A helical patch with exposed phenylalanine and leucine side chains, bordered by glutamines and arginines, asks a binder to cover greasy surface without stranding polar groups away from water. This was the problem posed by the target, a BLUF domain-containing protein from Stenotrophomonas. All structures and binding outcomes described here were computed, and none was measured.

Target sequence: MPLHALVYASQMAADLPAGRLEGLVQDAARFNQLAGVTGLLLFDGERFLQYLEGPEQGVHAAYGRVLAASSHVDILQLARGLVGTRLCPFWSMTRVDTERRDLGKVATADWNSFVRRGTAVRPTAVDHLDGIVARHRQQMRTPG

Starting minibinder, 75 residues: SLRELARRLQRKYAPYVFLVENDEGTFLFAFKEGEDYIVIHADGSVEVEAENVENREVLEELLEEIKEALEEEAQ

Predicted starting complex, target first:
Amino acid sequence: MPLHALVYASQMAADLPAGRLEGLVQDAARFNQLAGVTGLLLFDGERFLQYLEGPEQGVHAAYGRVLAASSHVDILQLARGLVGTRLCPFWSMTRVDTERRDLGKVATADWNSFVRRGTAVRPTAVDHLDGIVARHRQQMRTPG
Amino acid sequence: SLRELARRLQRKYAPYVFLVENDEGTFLFAFKEGEDYIVIHADGSVEVEAENVENREVLEELLEEIKEALEEEAQ
């Protein structure tokens, strides 16, 4: 079955209550699990960048929830398209706290395609995400 | 069958919902507006999220059809 991917960037709403972000991530993870969607949410204290992958209708449904959510403003879709394999099959949704500079690098990367170049020289947007996923997995060290 | 039921309801409610079937045989009716959904799990149980008042009428209609159809299959 073909996998669809979508990436967007946004601003966190200024009036989001303290502690609410954790609940939002948990709600997204539950929905994504039901929809067959995996993904990752970068957060730098002000901005989000989210990568979603899965069945086309599942990704569309998950993105529709983001568009309706009061937690996100100034939503900008960076890319969408087909992918050959899942980039982050490990999580229905996981939050990765990043530095502003690091989120900025991903947001301004080349999103013309979901292609891996697989080198440190002129990495693609997907190469950047691959690096983040790998580091996050190592840092989380899931028990069991 | 549950899949045939889900496809029929998706066609009827196509303006309002996406239908997603996952690998575990779960059918998710995700409302295009808001964050509402109805899930039919493989074991026949039904899970509902009803937060958006604008979906209320359609959601209640769809949910009623699901419950009625599941009762008919149980007989």
């Amino acid at each position: 079955m073909p996998l669809h991917a979508l990436v967007y960037a946004s601003q966190m709403a200024a009036d989001l209550p303290a502690g609410r972000l954790e609940g939002l991530v948990q709600d997204a993870a539950r929905f994504n699990q039901l929809a067959g969607v995996t993904g990752l949410l970068l957060f730098d204290g002000e901005r989000f960048l989210q990568y979603l992958e899965g069945p086309e209708q599942g990704v569309h449904a998950a993105y529709g929830r983001v568009l309706a959510a009061s937690s996100h403003v100034d939503i900008l879709q960076l890319a969408r398209g087909l992918v050959g394999t899942r980039l982050c099959p490990f999580w229905s949704m996981t939050r990765v706290d990043t530095e502003r500079r690091d989120l900025g690098k991903v947001a301004t990367a080349d999103w013309n395609s979901f292609v891996r170049r697989g080198t440190a020289v002129r990495p693609t947007a997907v190469d950047h995400l691959d690096g983040i996923v790998a580091r996050h997995r190592q840092q989380m060290r899931t028990p069991g | 069958s549950l899949r045939e039921l889900a496809r029929r309801l998706q066609r009827k409610y196509a303006p309002y919902v996406f239908l997603v079937e996952n690998d575990e045989g779960t059918f998710l009716f995700a409302f295009k507006e808001g964050e509402d959904y109805i899930v039919i799990h493989a074991d026949g149980s039904v899970e509902v999220e009803a937060e958006n008042v604008e979906n209320r009428e359609v959601l209640e209609e769809l949910l009623e059809e699901i419950k009625e159809a599941l009762e008919e299959e149980a007989q």

The binder faced the site with a β-sheet. On its first strand, F18 lay against target Q57, H60 and A61, and V20 against target A35, Q57 and G58. Binder L28, A30, Y37 and V39 together covered target F31, L34 and A35, while E35, in a binder loop, paired with target R65. Each step changed the template, meaning the best binder design up to that point, and was compared with it.

Step 1 changed N to T at position 22 and Y to L at position 37, giving a poorer predicted binder. N22 had only grazed target Q33 and L34, whereas Y37 had rested on target F31 and L34. Losing the aromatic ring may have uncovered that hydrophobic pair, but the variant could not be placed reliably, and neither change was tested alone.

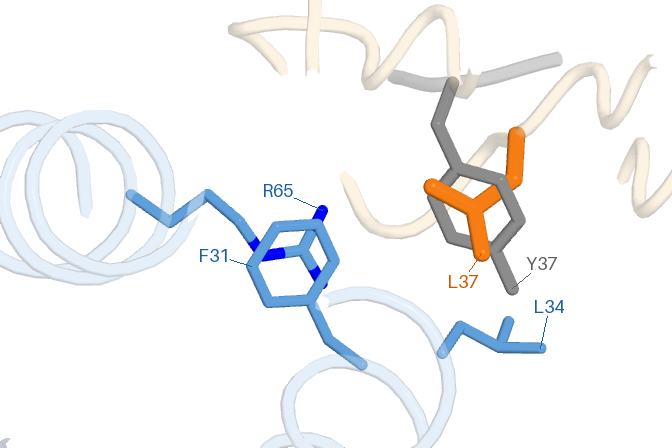
Y to L at position 37 near target F31, L34 and R65, with the old side chain gray, the new one orange and target residues blue. Only one of the repeated predictions is pictured each time, with dashes for its possible hydrogen bonds; the text goes by what most predictions agree on, which may be fewer bonds.

Step 2 combined V to W at position 20, N to M at position 22, L to V at position 28 and Y to W at position 37. Predicted binding was weaker. V20 had sat against the small target residues A35 and G58, where tryptophan might not fit, and valine would have less reach than L28 toward target F31 and L34. Without a dependable structure, both explanations remained guesses.

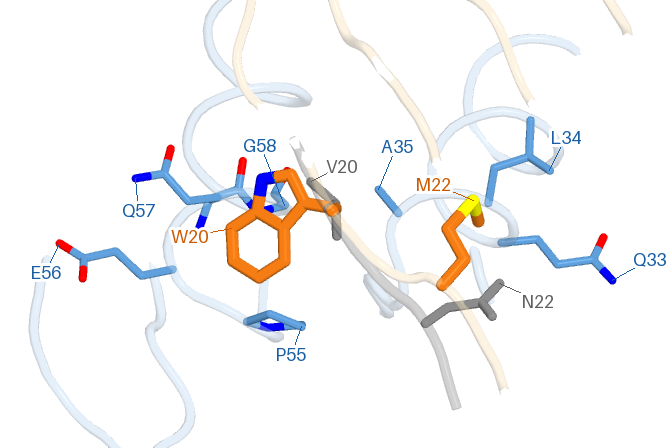
V to W at position 20 and N to M at position 22, overlaid on the template's pose near target Q33, L34, A35, Q57 and G58.

Step 3 changed F to Y at position 18, L to V at position 28, A to I at position 30 and E to R at position 35. Predicted binding was about the same, and the template was kept. Replacing the acid paired with target R65 by a positive charge might have seemed costly, but the variant's placement was uncertain and the contacts did not explain the tie.

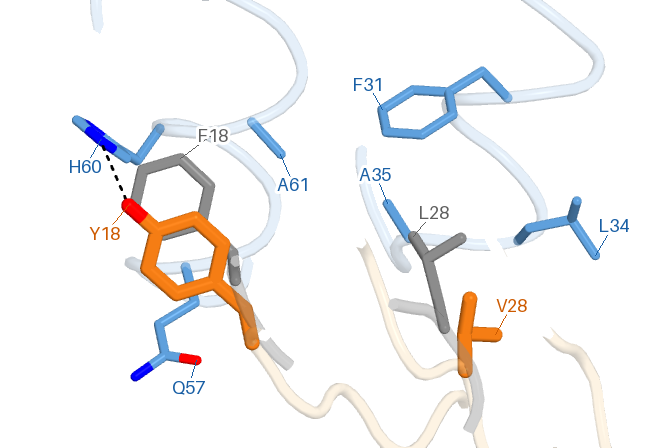
F to Y at position 18 and L to V at position 28, with target F31, L34, Q57 and H60.

Step 4 brought F to L at position 18, F to Y at position 27, E to K at position 35 and H to V at position 41. This variant was predicted to bind more weakly. Binder F27 had made no lasting contact and H41 had only brushed target L34, so the ring removed beside target H60 and the charge reversed beside target R65 were likelier causes. No reliable complex was available to check this.

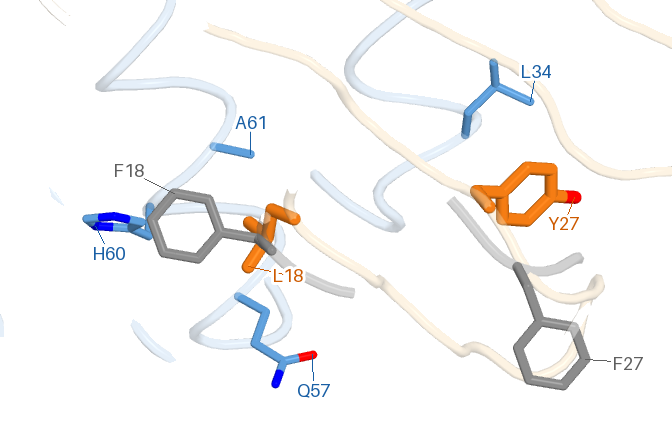
F to L at position 18 and F to Y at position 27, with target L34, Q57, H60 and A61.

In step 5, N to F at position 22 and E to W at position 35 gave weaker predicted binding. E35 had held target R65 through a backbone hydrogen bond and a salt bridge, an attraction between opposite charges. Tryptophan cannot supply that charge, and phenylalanine lacks asparagine's hydrogen-bonding amide. Either loss could have mattered, though the new rings could not be located with confidence.

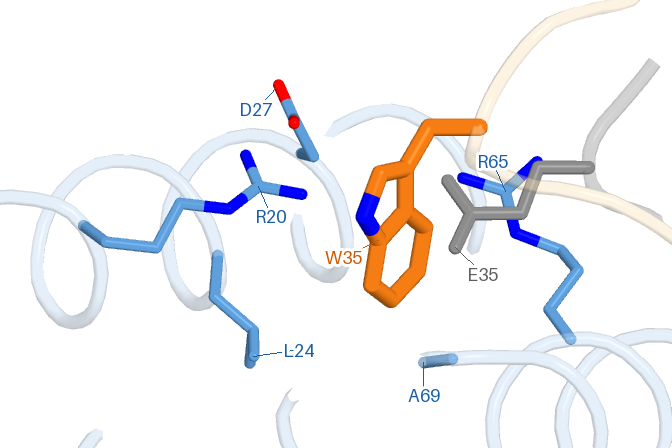
E to W at position 35, with target L24, D27, R65 and A69.

Step 6 changed A to Y at position 30 and V to W at position 39, and produced a poorer predicted binder. The original side chains had touched target F31 and L34, respectively. Large rings in their place may have held the sheet away from the target, although no trustworthy pose emerged to show it.

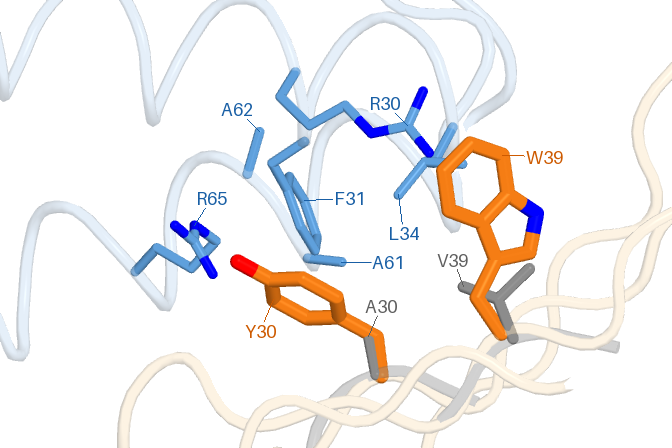
A to Y at position 30 and V to W at position 39, overlaid on the template's pose near target R30, F31, L34 and R65.

Step 7, F to D at position 18 with Y to M at position 37, left predicted binding essentially unchanged and was not carried forward. M37 still lay on target F31 and L34, suggesting that a long, flexible nonpolar chain could stand in for the ring. D18 hardly reached target Q57, H60 and A61, so the phenylalanine's contacts there may have been worth little.

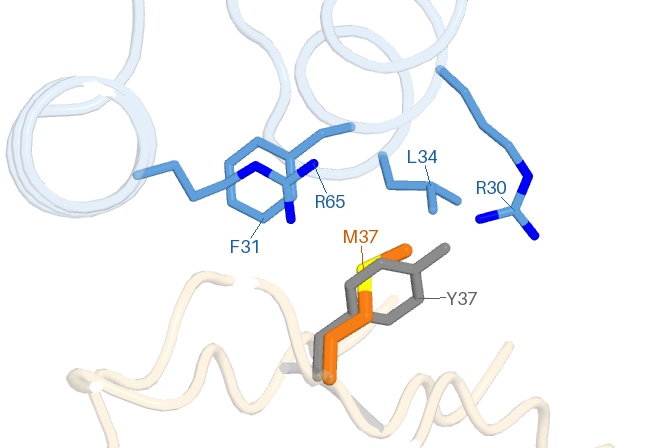
Y to M at position 37, with target R30, F31, L34 and R65.

Step 8 changed only E to P at position 35. The variant was predicted to bind about as tightly, and the starting design remained the template. Proline cannot form a salt bridge with target R65, so that bridge appeared dispensable, as solvent-exposed ion pairs often are. The new loop contacts were uncertain.

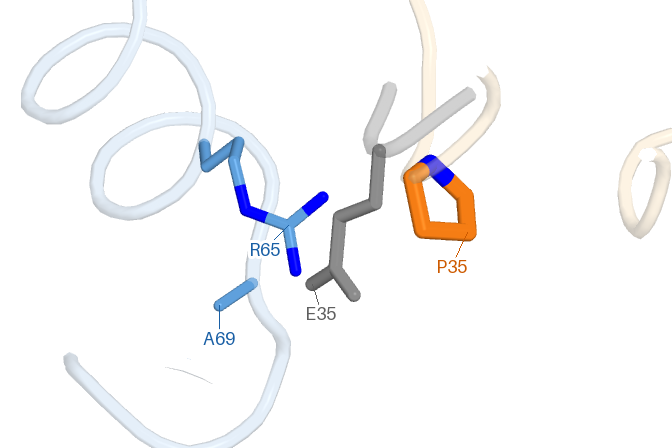
E to P at position 35, with target R65 and A69.

Step 9 changed L to I at position 2 and F to T at position 18, giving a better predicted binder that became the template. Position 2, in the binder's first helix, had no persistent target contact before or after. T18 kept the contact with target Q57 and gave up those with H60 and A61. A small polar residue that favors β-strands may have suited this spot, but its effect was not separated from that of I2.

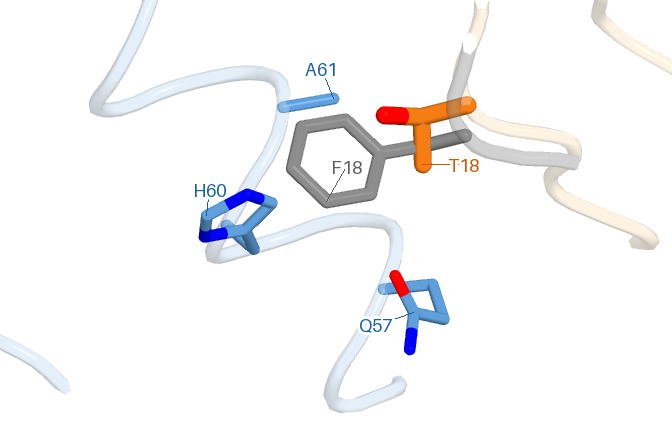
F to T at position 18, with target Q57, H60 and A61.

In step 10, E to G at position 33 made predicted binding stronger, and the change was kept. The glutamate had not engaged the target consistently, and the glycine merely brushed target A68. That contact hardly explained the gain. Glycine's backbone freedom, or removal of the charge, may have helped the binder loop settle.

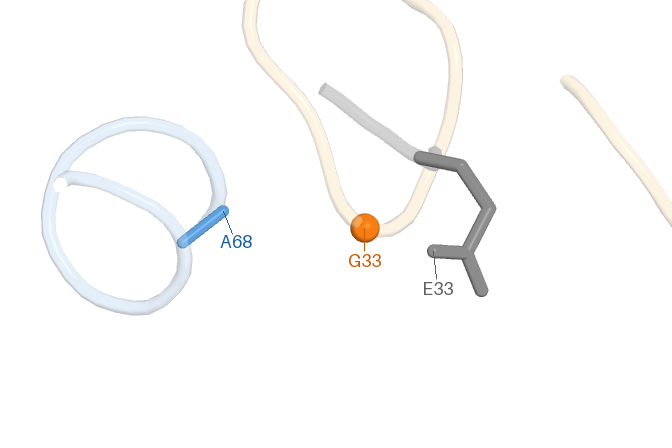
E to G at position 33, with target A68.

Step 11 combined D to E at position 23, V to A at position 39, A to P at position 42 and E to I at position 49. The result was predicted to bind far more tightly and became the template. D23 had only grazed target M1, whereas E23, longer by a methylene group, formed a salt bridge with target R86. A39 still touched target L34, and binder P42 and I49, like their predecessors, made no stable contact. The unchanged binder N22 now hydrogen-bonded to the backbone of target Q33 and leaned on target L34. The smaller residue at 39 plausibly let the sheet seat closer, though the gain belonged to the changes as a group.

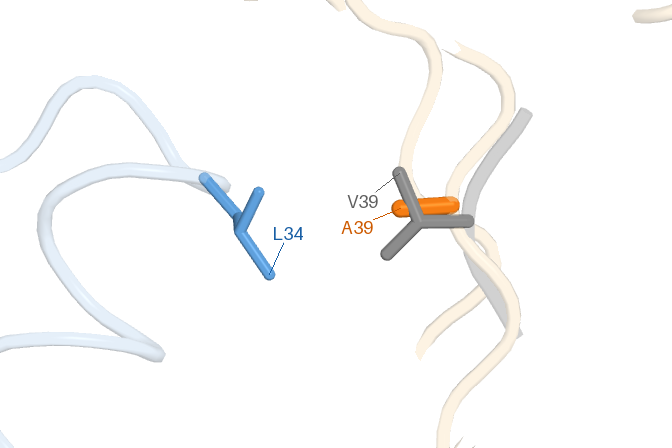
V to A at position 39, with target L34.

Step 12 changed L to F at position 28 and E to D at position 35, and predicted binding was far weaker. L28 had nestled among target F31, L34 and A35, while E35 by now simply rested against target R65. The variant had no convincing pose. Since position 35 had earlier tolerated proline, crowding by the rigid ring at 28 seemed the likelier cause.

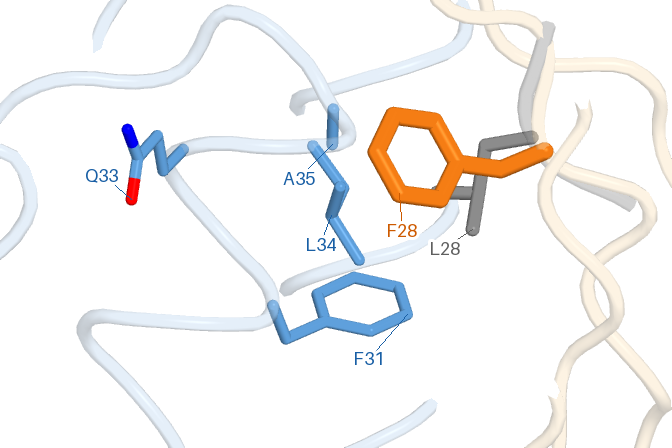
L to F at position 28, overlaid on the template's pose near target F31, Q33, L34 and A35.

Step 13 introduced T to Y at position 18, E to W at position 23, A to Y at position 30 and A to G at position 39, giving a much poorer predicted binder. It removed the charge paired with target R86 and the methyl touching target L34, and added bulk where compact residues had met target Q57 and F31. Any of these could have hurt, and the complex was too uncertain to tell them apart.

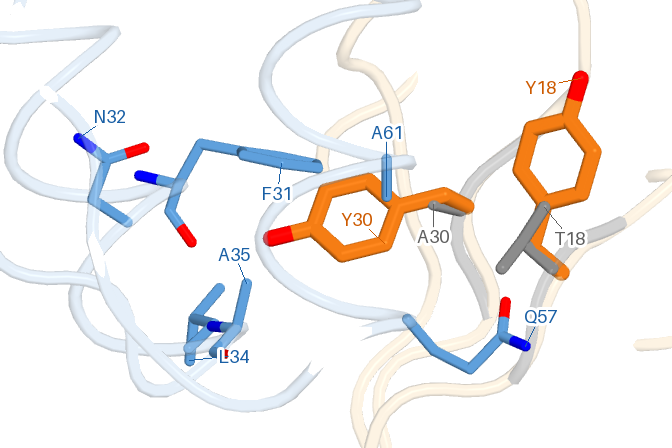
T to Y at position 18 and A to Y at position 30, overlaid on the template's pose near target F31, Q57 and A61.

Step 14, E to L at position 35, gave a comparable predicted binder, so the template kept its glutamate. Leucine lay against target R65 as glutamate had, and added a backbone hydrogen bond to it. Neither interaction requires an acidic side chain, which again suggested that the charge mattered little.

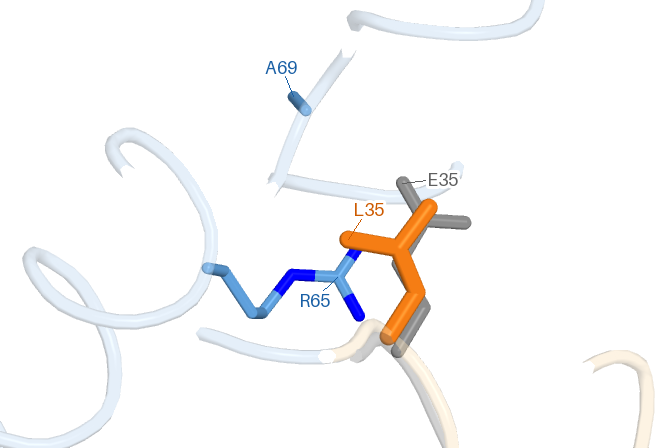
E to L at position 35, with target R65 and A69.

Step 15 changed A to I at position 39, and the variant was predicted to bind much more weakly. I39 still touched target L34, and binder E35 gained a contact with target A69. However, binder N22 lost its hold on target Q33 and L34, and binder E23 lost its salt bridge to target R86. This isolated change supported the idea that bulk at 39 acts as a wedge, keeping its own contact while prying others apart.

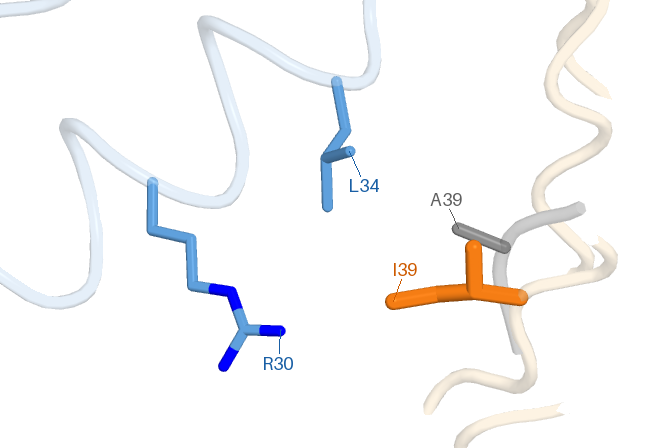
A to I at position 39, with target R30 and L34.

In step 16, V to S at position 20 and E to P at position 23 made predicted binding weaker. Serine retained target Q57 but no longer covered target A35 and G58. Proline gave up the salt bridge with target R86 and only skimmed target G36. Nonpolar packing and charge pairing were lost together, so their shares were unknown.

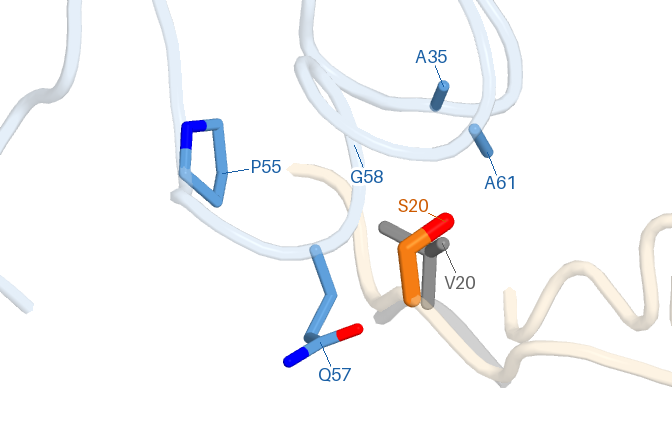
V to S at position 20, with target A35, Q57 and G58.

Step 17 changed Y to I at position 37 and yielded a far poorer predicted binder. Tyrosine had spanned target F31 and L34, and the isoleucine variant could not be positioned reliably. Reach and shape may have mattered more than hydrophobicity alone, since unbranched methionine had kept both contacts, while branched leucine and bulky tryptophan had appeared only in poorer predicted binders.

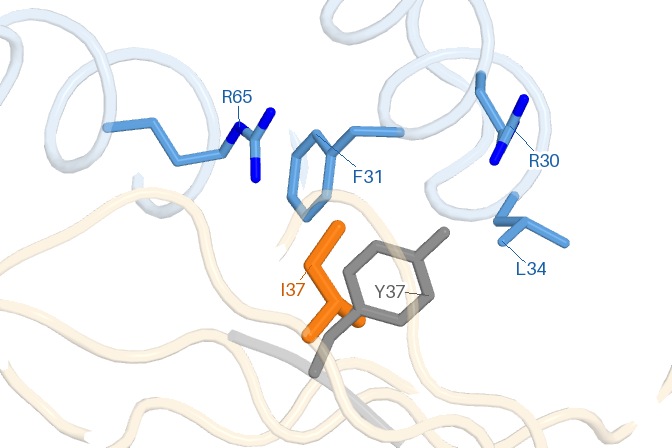
Y to I at position 37, with target R30, F31, L34 and R65.

The best design overall was the template from step 11, a far better predicted binder than the starting design. It carried I2, T18, E23, G33, A39, P42 and I49, and its interface was modelled with confidence.

Final sequence: SIRELARRLQRKYAPYVTLVENEEGTFLFAFKGGEDYIAIHPDGSVEVIAENVENREVLEELLEEIKEALEEEAQ

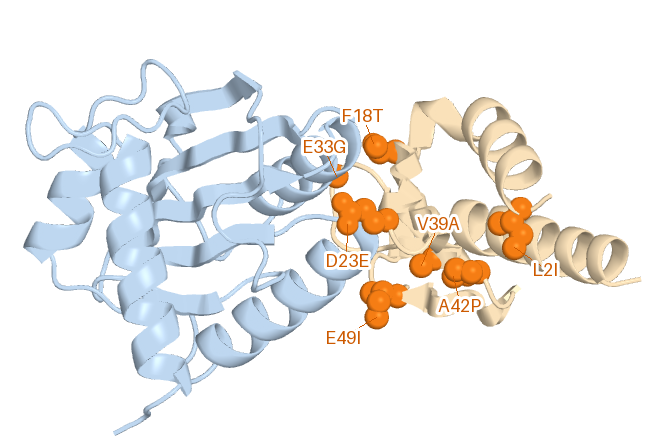
The whole final complex, with the target pale blue, the binder pale orange and side chains that differ from the start as orange spheres.

The predictions favored a binder sheet that fitted closely over target F31, L34 and A35. That core called for leucine at binder position 28, a long side chain such as tyrosine or perhaps methionine at 37, and compact nonpolar residues alongside: valine at 20, alanine at 30 and, most clearly, alanine at 39. Around it, the favored design had polar partners. Binder T18 met target Q57, binder N22 hydrogen-bonded to the backbone of target Q33 and L34, and binder E23 and E47 formed salt bridges with target R86 and R30, respectively. In the binder loop, glycine was preferred to glutamate at 33, while 35 accepted proline or leucine.

The clearest thing to avoid was isoleucine at binder position 37 or 39. With less certainty, because those changes came in groups, the predictions also disfavored aromatic rings at 20, 22, 28, 30 and 39, and loss of the acid at 23.